# Designing a minibinder against a Maritimibacter DUF309 domain-containing protein

Target sequence: MTLPPHIPGQNARPPEGSIPTGVNEGKRLFAKGYFWEAHEAWEPVWMDLEEDSAERALVQGMIQIANARLKLVMGRAKAAARIAEIAERHLSDAGSLDGADWARREMESLMADVGKKGAV

Starting binder: SPEEKRRLKKELLEELREEYDRKAERLKRKAERELERRGGEGAEEIFEDFKEGKTDLFEDYMERSNRVVEAFRRL

Folding the sequences together gives this model.
Amino acid sequence: MTLPPHIPGQNARPPEGSIPTGVNEGKRLFAKGYFWEAHEAWEPVWMDLEEDSAERALVQGMIQIANARLKLVMGRAKAAARIAEIAERHLSDAGSLDGADWARREMESLMADVGKKGAV
Amino acid sequence: SPEEKRRLKKELLEELREEYDRKAERLKRKAERELERRGGEGAEEIFEDFKEGKTDLFEDYMERSNRVVEAFRRL
């Protein structure tokens, strides 16, 4: 992706249909700092999963981790901390799925960063 | 009974999904009607308003779906 990450209220959204969907696609976007785009990549995945499944809880947690990261970039540390707590609950519901290791590492990193920002 | 709880949970979750689908379609149709009314003018603004509304609707649907699952976990 050659465009800068989308930050709501600061720049334009990427062109419609330009964001690939999928778990791994969202992870690649997330790793590059494209948090809004990762959320968009994961939405269809979440929609297609069974409502009461551990997989859906995992993807919901991942979406909320991206939402919290986006709030941090926007300078909204309190909102980020609240969303991070929501994400943590969803990851707990997901249990020990294989994909959960990535999300748990990102969750730990997020909580550390939210704690630093919240101290300010 | 466990079977009755499972059936009720499934029905409530299906209702939430149907409600989301209806609301999302309503937002889409509202945007389409506004675009037609304006003869295509302001398409970018109308699209951005639609996406913002749909994002809010999706977040609400996720939250409500999760609350149903949590409530039945306690029963």

All structures and binding outcomes here come from computation, and none has been measured.

## Mutant 1

Problem: How do F47->L, K51->L and M62->L affect the starting binder, our first baseline?

Solution: The mutant ranks lower, and the baseline stands. With no reliable pose, only the old contacts offer clues. Binder K51 pairs with target E40, which leucine cannot do, and M62 lies against target W46, Q60 and I63, where branching may fit poorly. F47 has no steady partner.

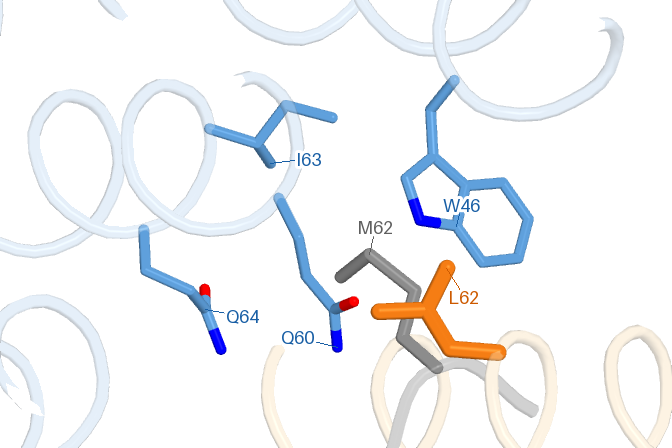
Binder M62->L beside target W46, Q60, I63 and Q64, with the old side chain gray, the new one orange and target residues blue. Here and below, any dashes link polar atoms that lie close in one sampled model; only those that persist from model to model count as bonds in the text.

## Mutant 2

Problem: What follows from R17->Y, E59->H and S65->L?

Solution: Predicted affinity is lower, and the placement is uncertain. In the baseline, R17 hydrogen-bonds to the backbone of target M47, and E59 to target N67. Rings may miss those bonds, while leucine adds bulk where S65 only grazes the target.

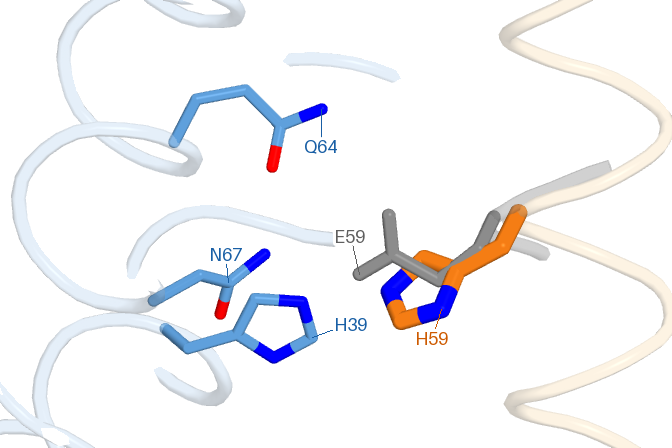
Binder E59->H, overlaid on the baseline pose, near target H39, Q64 and N67.

## Mutant 3

Problem: How does the binder fare with K51->L, E63->D and S65->M?

Solution: It is a poorer predicted binder, with no dependable pose. Leucine again removes the charge that pairs with target E40. Binder E63 and S65 make only glancing contact, but their replacements could also contribute.

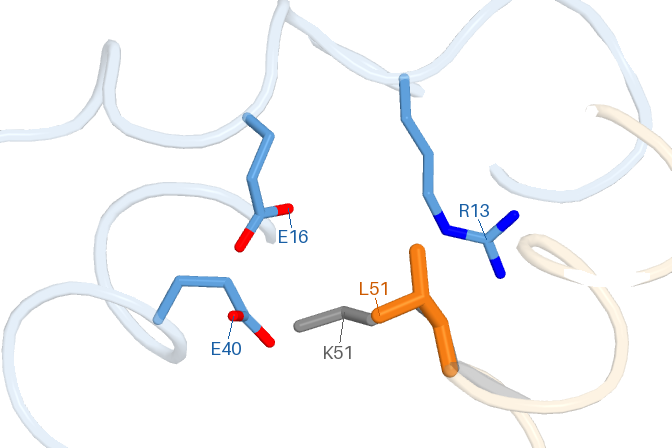
Binder K51->L, overlaid on the baseline pose, near target R13, E16 and E40.

## Mutant 4

Problem: What do K9->Q, Y20->F and E63->N do?

Solution: Together they are predicted to impair binding, and the model cannot place the mutant confidently. Glutamine lacks the charge for K9's salt bridge to target D52, a plausible cost. Phenylalanine keeps the ring that Y20 rests on target M47, and E63 has little contact to lose.

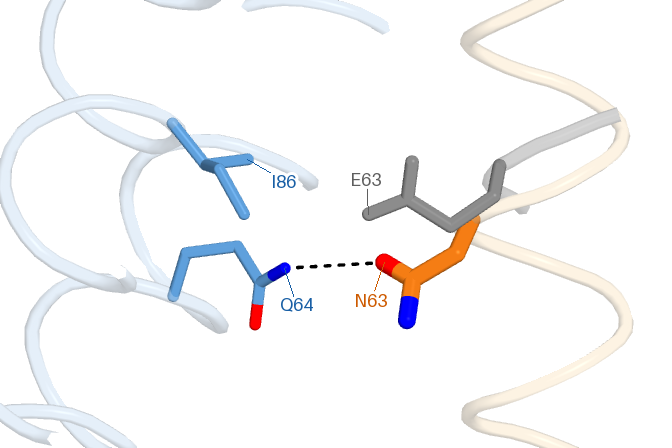
Binder E63->N near target Q64 and I86.

## Mutant 5

Problem: Where do R17->L, E48->W and F58->N leave the design?

Solution: It ranks lower, without a trustworthy pose. Binder F58 covers target E43, W46 and M47, a largely nonpolar patch that small, polar asparagine probably suits badly. The side chains that bond to target M47's backbone and R13 also disappear, so the causes cannot be separated.

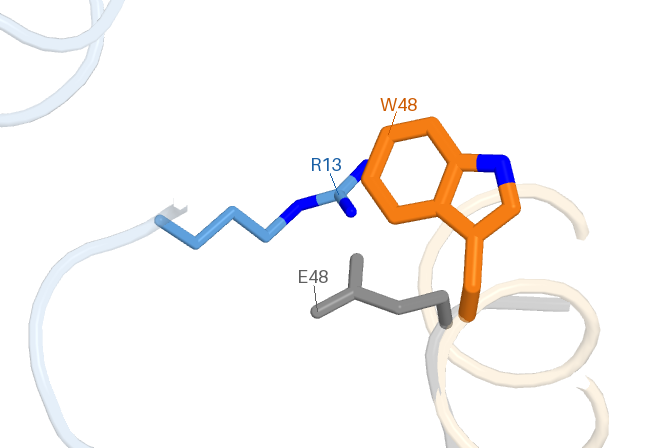
Binder E48->W, overlaid on the baseline pose, near target R13.

## Mutant 6

Problem: What is the effect of E59->G, Y61->K and R73->A?

Solution: Predicted affinity falls, and the binding geometry is unresolved. Glycine cannot reproduce E59's hydrogen bond to target N67 and may loosen the helix. Lysine puts a charge where Y61's ring meets target W46 and M47. Binder R73 has no stable contact in the baseline.

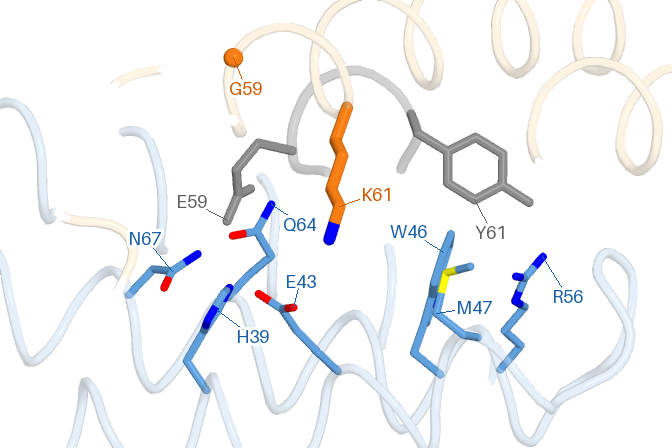
Binder E59->G and Y61->K, overlaid on the baseline pose, with target residues including H39, W46, M47 and N67.

## Mutant 7

Problem: How do E48->K, F58->Y and V69->T compare with the baseline?

Solution: The mutant is a poorer predicted binder and has no convincing pose. Lysine puts a like charge where E48 forms a salt bridge with target R13. Tyrosine's hydroxyl may also be awkward to bury near target W46 and M47, whereas V69 only brushes the target.

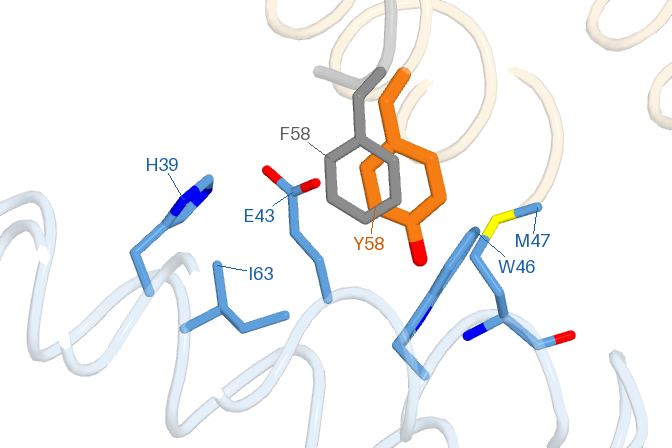
Binder F58->Y, overlaid on the baseline pose, among target H39, E43, W46, M47 and I63.

## Mutant 8

Problem: What happens with F58->L, M62->I and N66->F?

Solution: The combination is predicted to impair binding and leaves the docking uncertain. Binder F58 and M62 both lean on target W46, and their replacements stay hydrophobic, so shape may matter here too. Alternatively, phenylalanine may crowd target H90, which N66 touches.

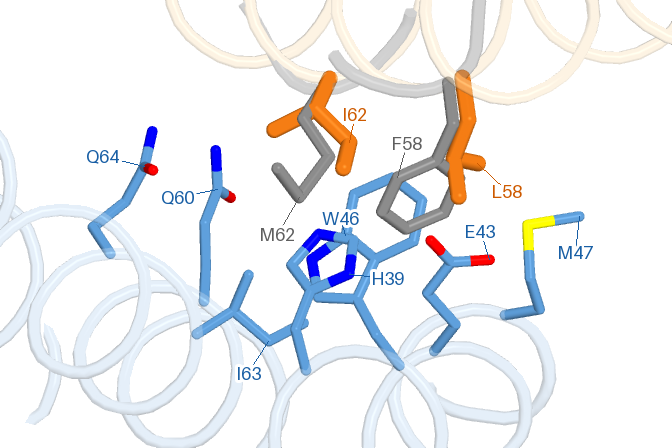
Binder M62->I and F58->L, overlaid on the baseline pose, with target residues including W46, M47, Q60 and I63.

## Mutant 9

Problem: What comes of K51->A, E63->D and S65->G?

Solution: This mutant ranks lower, with no well-defined pose. Alanine is probably too short to keep K51's contact with target R13 and cannot pair with target E40. Glycine may also weaken the binder's second helix.

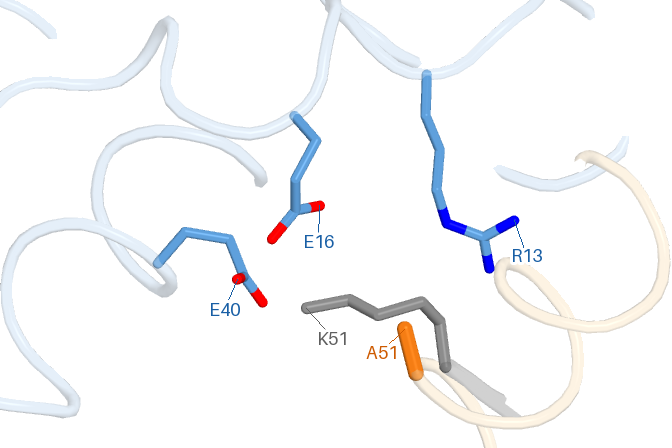
Binder K51->A, overlaid on the baseline pose, near target R13, E16 and E40.

## Mutant 10

Problem: How does the design respond to R17->E, F47->Y and E48->K?

Solution: Its predicted affinity is lower, and its position is in doubt. Glutamate could relieve repulsion between binder R17 and target R56, but cannot donate R17's hydrogen bond to target M47. K48 again risks repelling target R13.

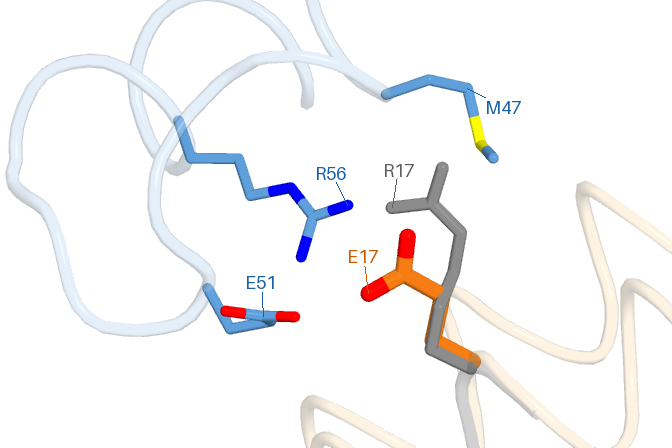
Binder R17->E, overlaid on the baseline pose, near target M47, E51 and R56.

## Mutant 11

Problem: What results from K30->E, K51->Q and E59->D?

Solution: The mutant ranks higher and becomes the baseline, carrying all three replacements forward. The shorter D59 keeps the hydrogen bond to target N67, and now both touches and bonds to target H39. Q51 still rests on target R13, trading the E40 salt bridge for a hydrogen bond to target E16. That bridge therefore seems dispensable, and a polar group may be what leucine and alanine lack. Binder E63 also gains a bond to target H90, while position 30 stays off the interface. No single replacement can take the credit.

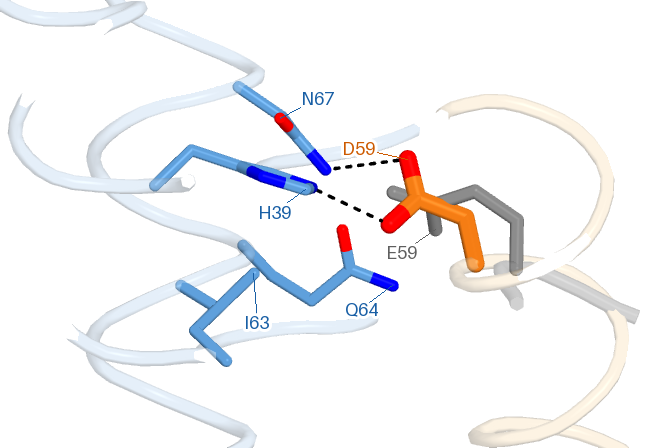
Binder E59->D among target H39, I63, Q64 and N67.

## Mutant 12

Problem: What do F47->W, D49->N and T55->A do to this baseline?

Solution: Predicted affinity is far lower, and no reliable pose emerges. Binder F47 just grazes target E16, T55 skims target W36, H39 and E40, and D49 has no steady partner. These light contacts do not explain so large a drop.

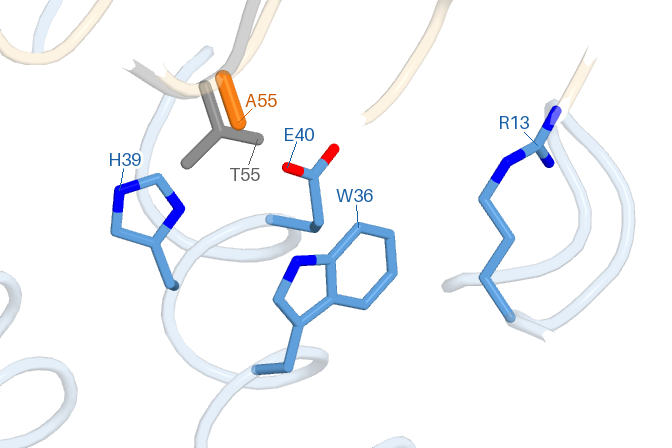
Binder T55->A near target R13, W36, H39 and E40.

## Mutant 13

Problem: And what about F47->W and T55->A with V69->I?

Solution: This is a much poorer predicted binder, again of uncertain placement. Isoleucine adds bulk where V69 now sits against target E51 and D52, but the two replacements shared with mutant 12 are likelier suspects.

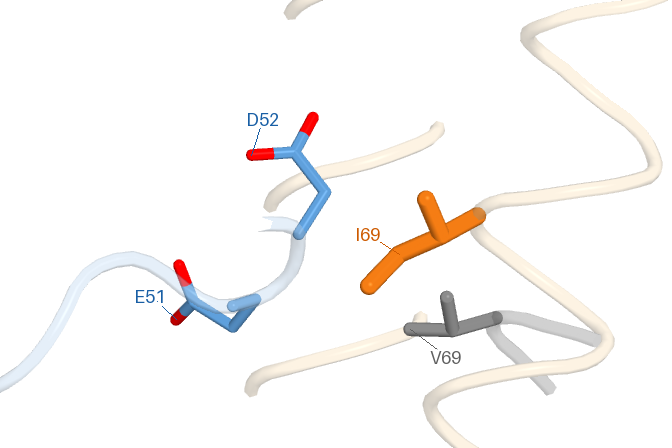
Binder V69->I beside target E51 and D52.

## Mutant 14

Problem: How does E4->A fare alongside F47->W and T55->A?

Solution: The mutant ranks far lower and cannot be placed with confidence. Binder E4 has no lasting target contact, which points again to W47, A55 or their combination.

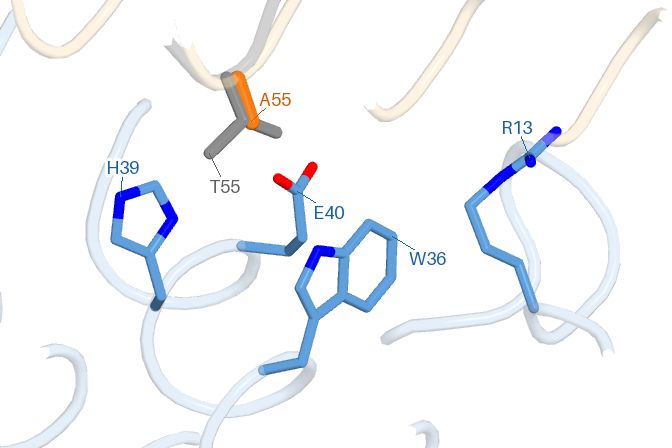
Binder T55->A with target R13, W36, H39 and E40.

## Mutant 15

Problem: What is the outcome of D21->F, E48->M and T55->A?

Solution: They are predicted to improve binding greatly, and all three enter the baseline. The pose shifts. F21 packs against target M47, where D21 had no steady contact. M48 meets target M74, replacing E48's backbone hydrogen bond with target R13, and A55 settles against target H39. These new nonpolar contacts plausibly drive the gain, though none is tested alone.

Binder K9 gains a salt bridge to target E51, Y20 a hydrogen bond to target E43, and Q51 a backbone bond with target W36. Lost are binder Q51's contact with target R13, M62's backbone bond with target Q60, and N66's packing against target H90. Since alanine works here, bulky W47 becomes the likelier culprit in mutants 12 to 14.

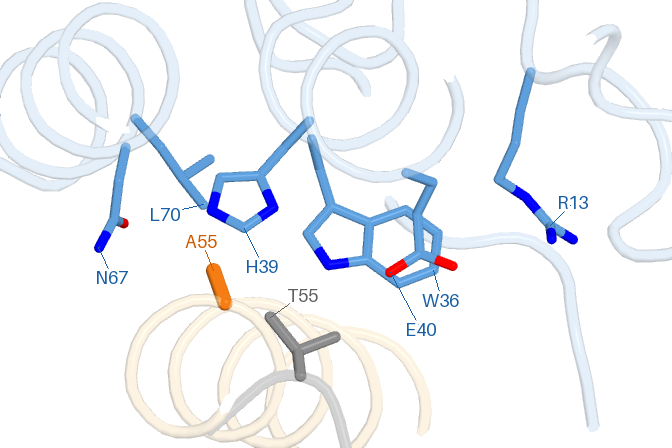
Binder T55->A among target R13, W36, H39, E40, N67 and L70.

## Mutant 16

Problem: What changes with K9->R, A43->G and D56->E?

Solution: Predicted affinity is much lower, so the baseline stays. Binder R9 keeps the salt bridge to target E51 but loses the one to D52. The longer E56 gives up D56's hydrogen bond to target N67 and salt bridge to target K71. Binder E52, F58 and D59 also lose packing against target M74, I63 and N67, respectively. These polar sites seem to need exact geometry as well as charge, although G43, away from the interface, may destabilize its helix.

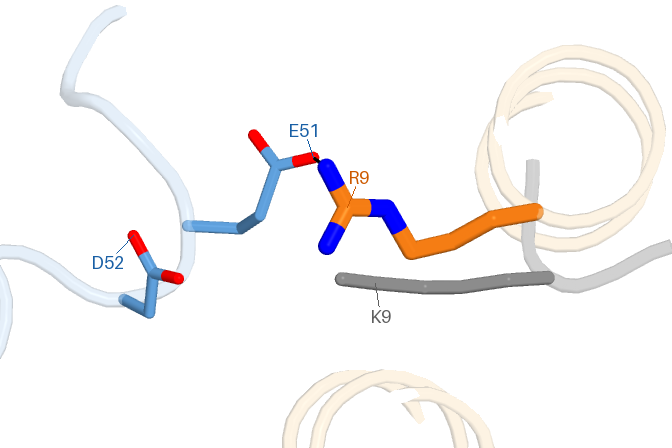
Binder K9->R beside target E51 and D52.

## What this target wants

The best design is mutant 15, which carries D21->F, K30->E, E48->M, K51->Q, T55->A and E59->D. It ranks far higher than the start and has a confidently predicted interface.

Final binder: SPEEKRRLKKELLEELREEYFRKAERLKREAERELERRGGEGAEEIFMDFQEGKADLFDDYMERSNRVVEAFRRL

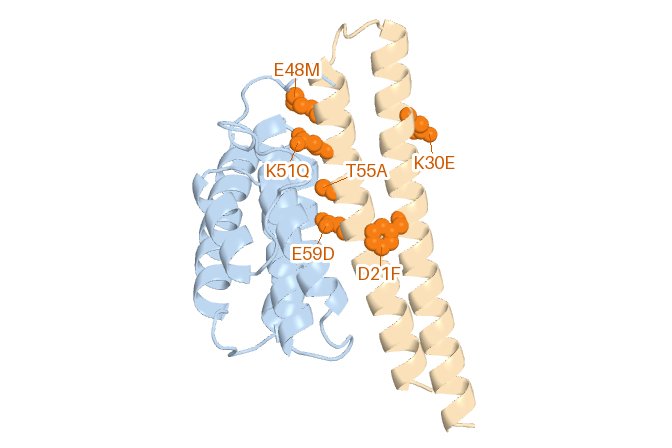
The final complex, with the target pale blue, the binder pale orange and side chains that differ from the start as orange spheres.

The predictions favor a hydrophobic center: binder F58, Y61 and M62 around target W46, with F21 on target M47 and M48 on target M74. Small A55 fits against target H39, F47 meets target P4 and R13, and F50 and polar Q51 lie against target W36.

Around this center, they favor short acids at binder 56 and 59 to engage target H39, N67 and K71. Binder E52 pairs with target K71 and R76, K54 with target E40 and E43, and K9 and R73 with the target's acidic E51–D52 loop.

They argue against tryptophan at binder 47, lysine at 48, leucine or alanine at 51, reshaping 58, 61 or 62, lengthening 9 or 56, and new glycines in the second helix. Because every replacement is tested in company, these warnings remain inferences.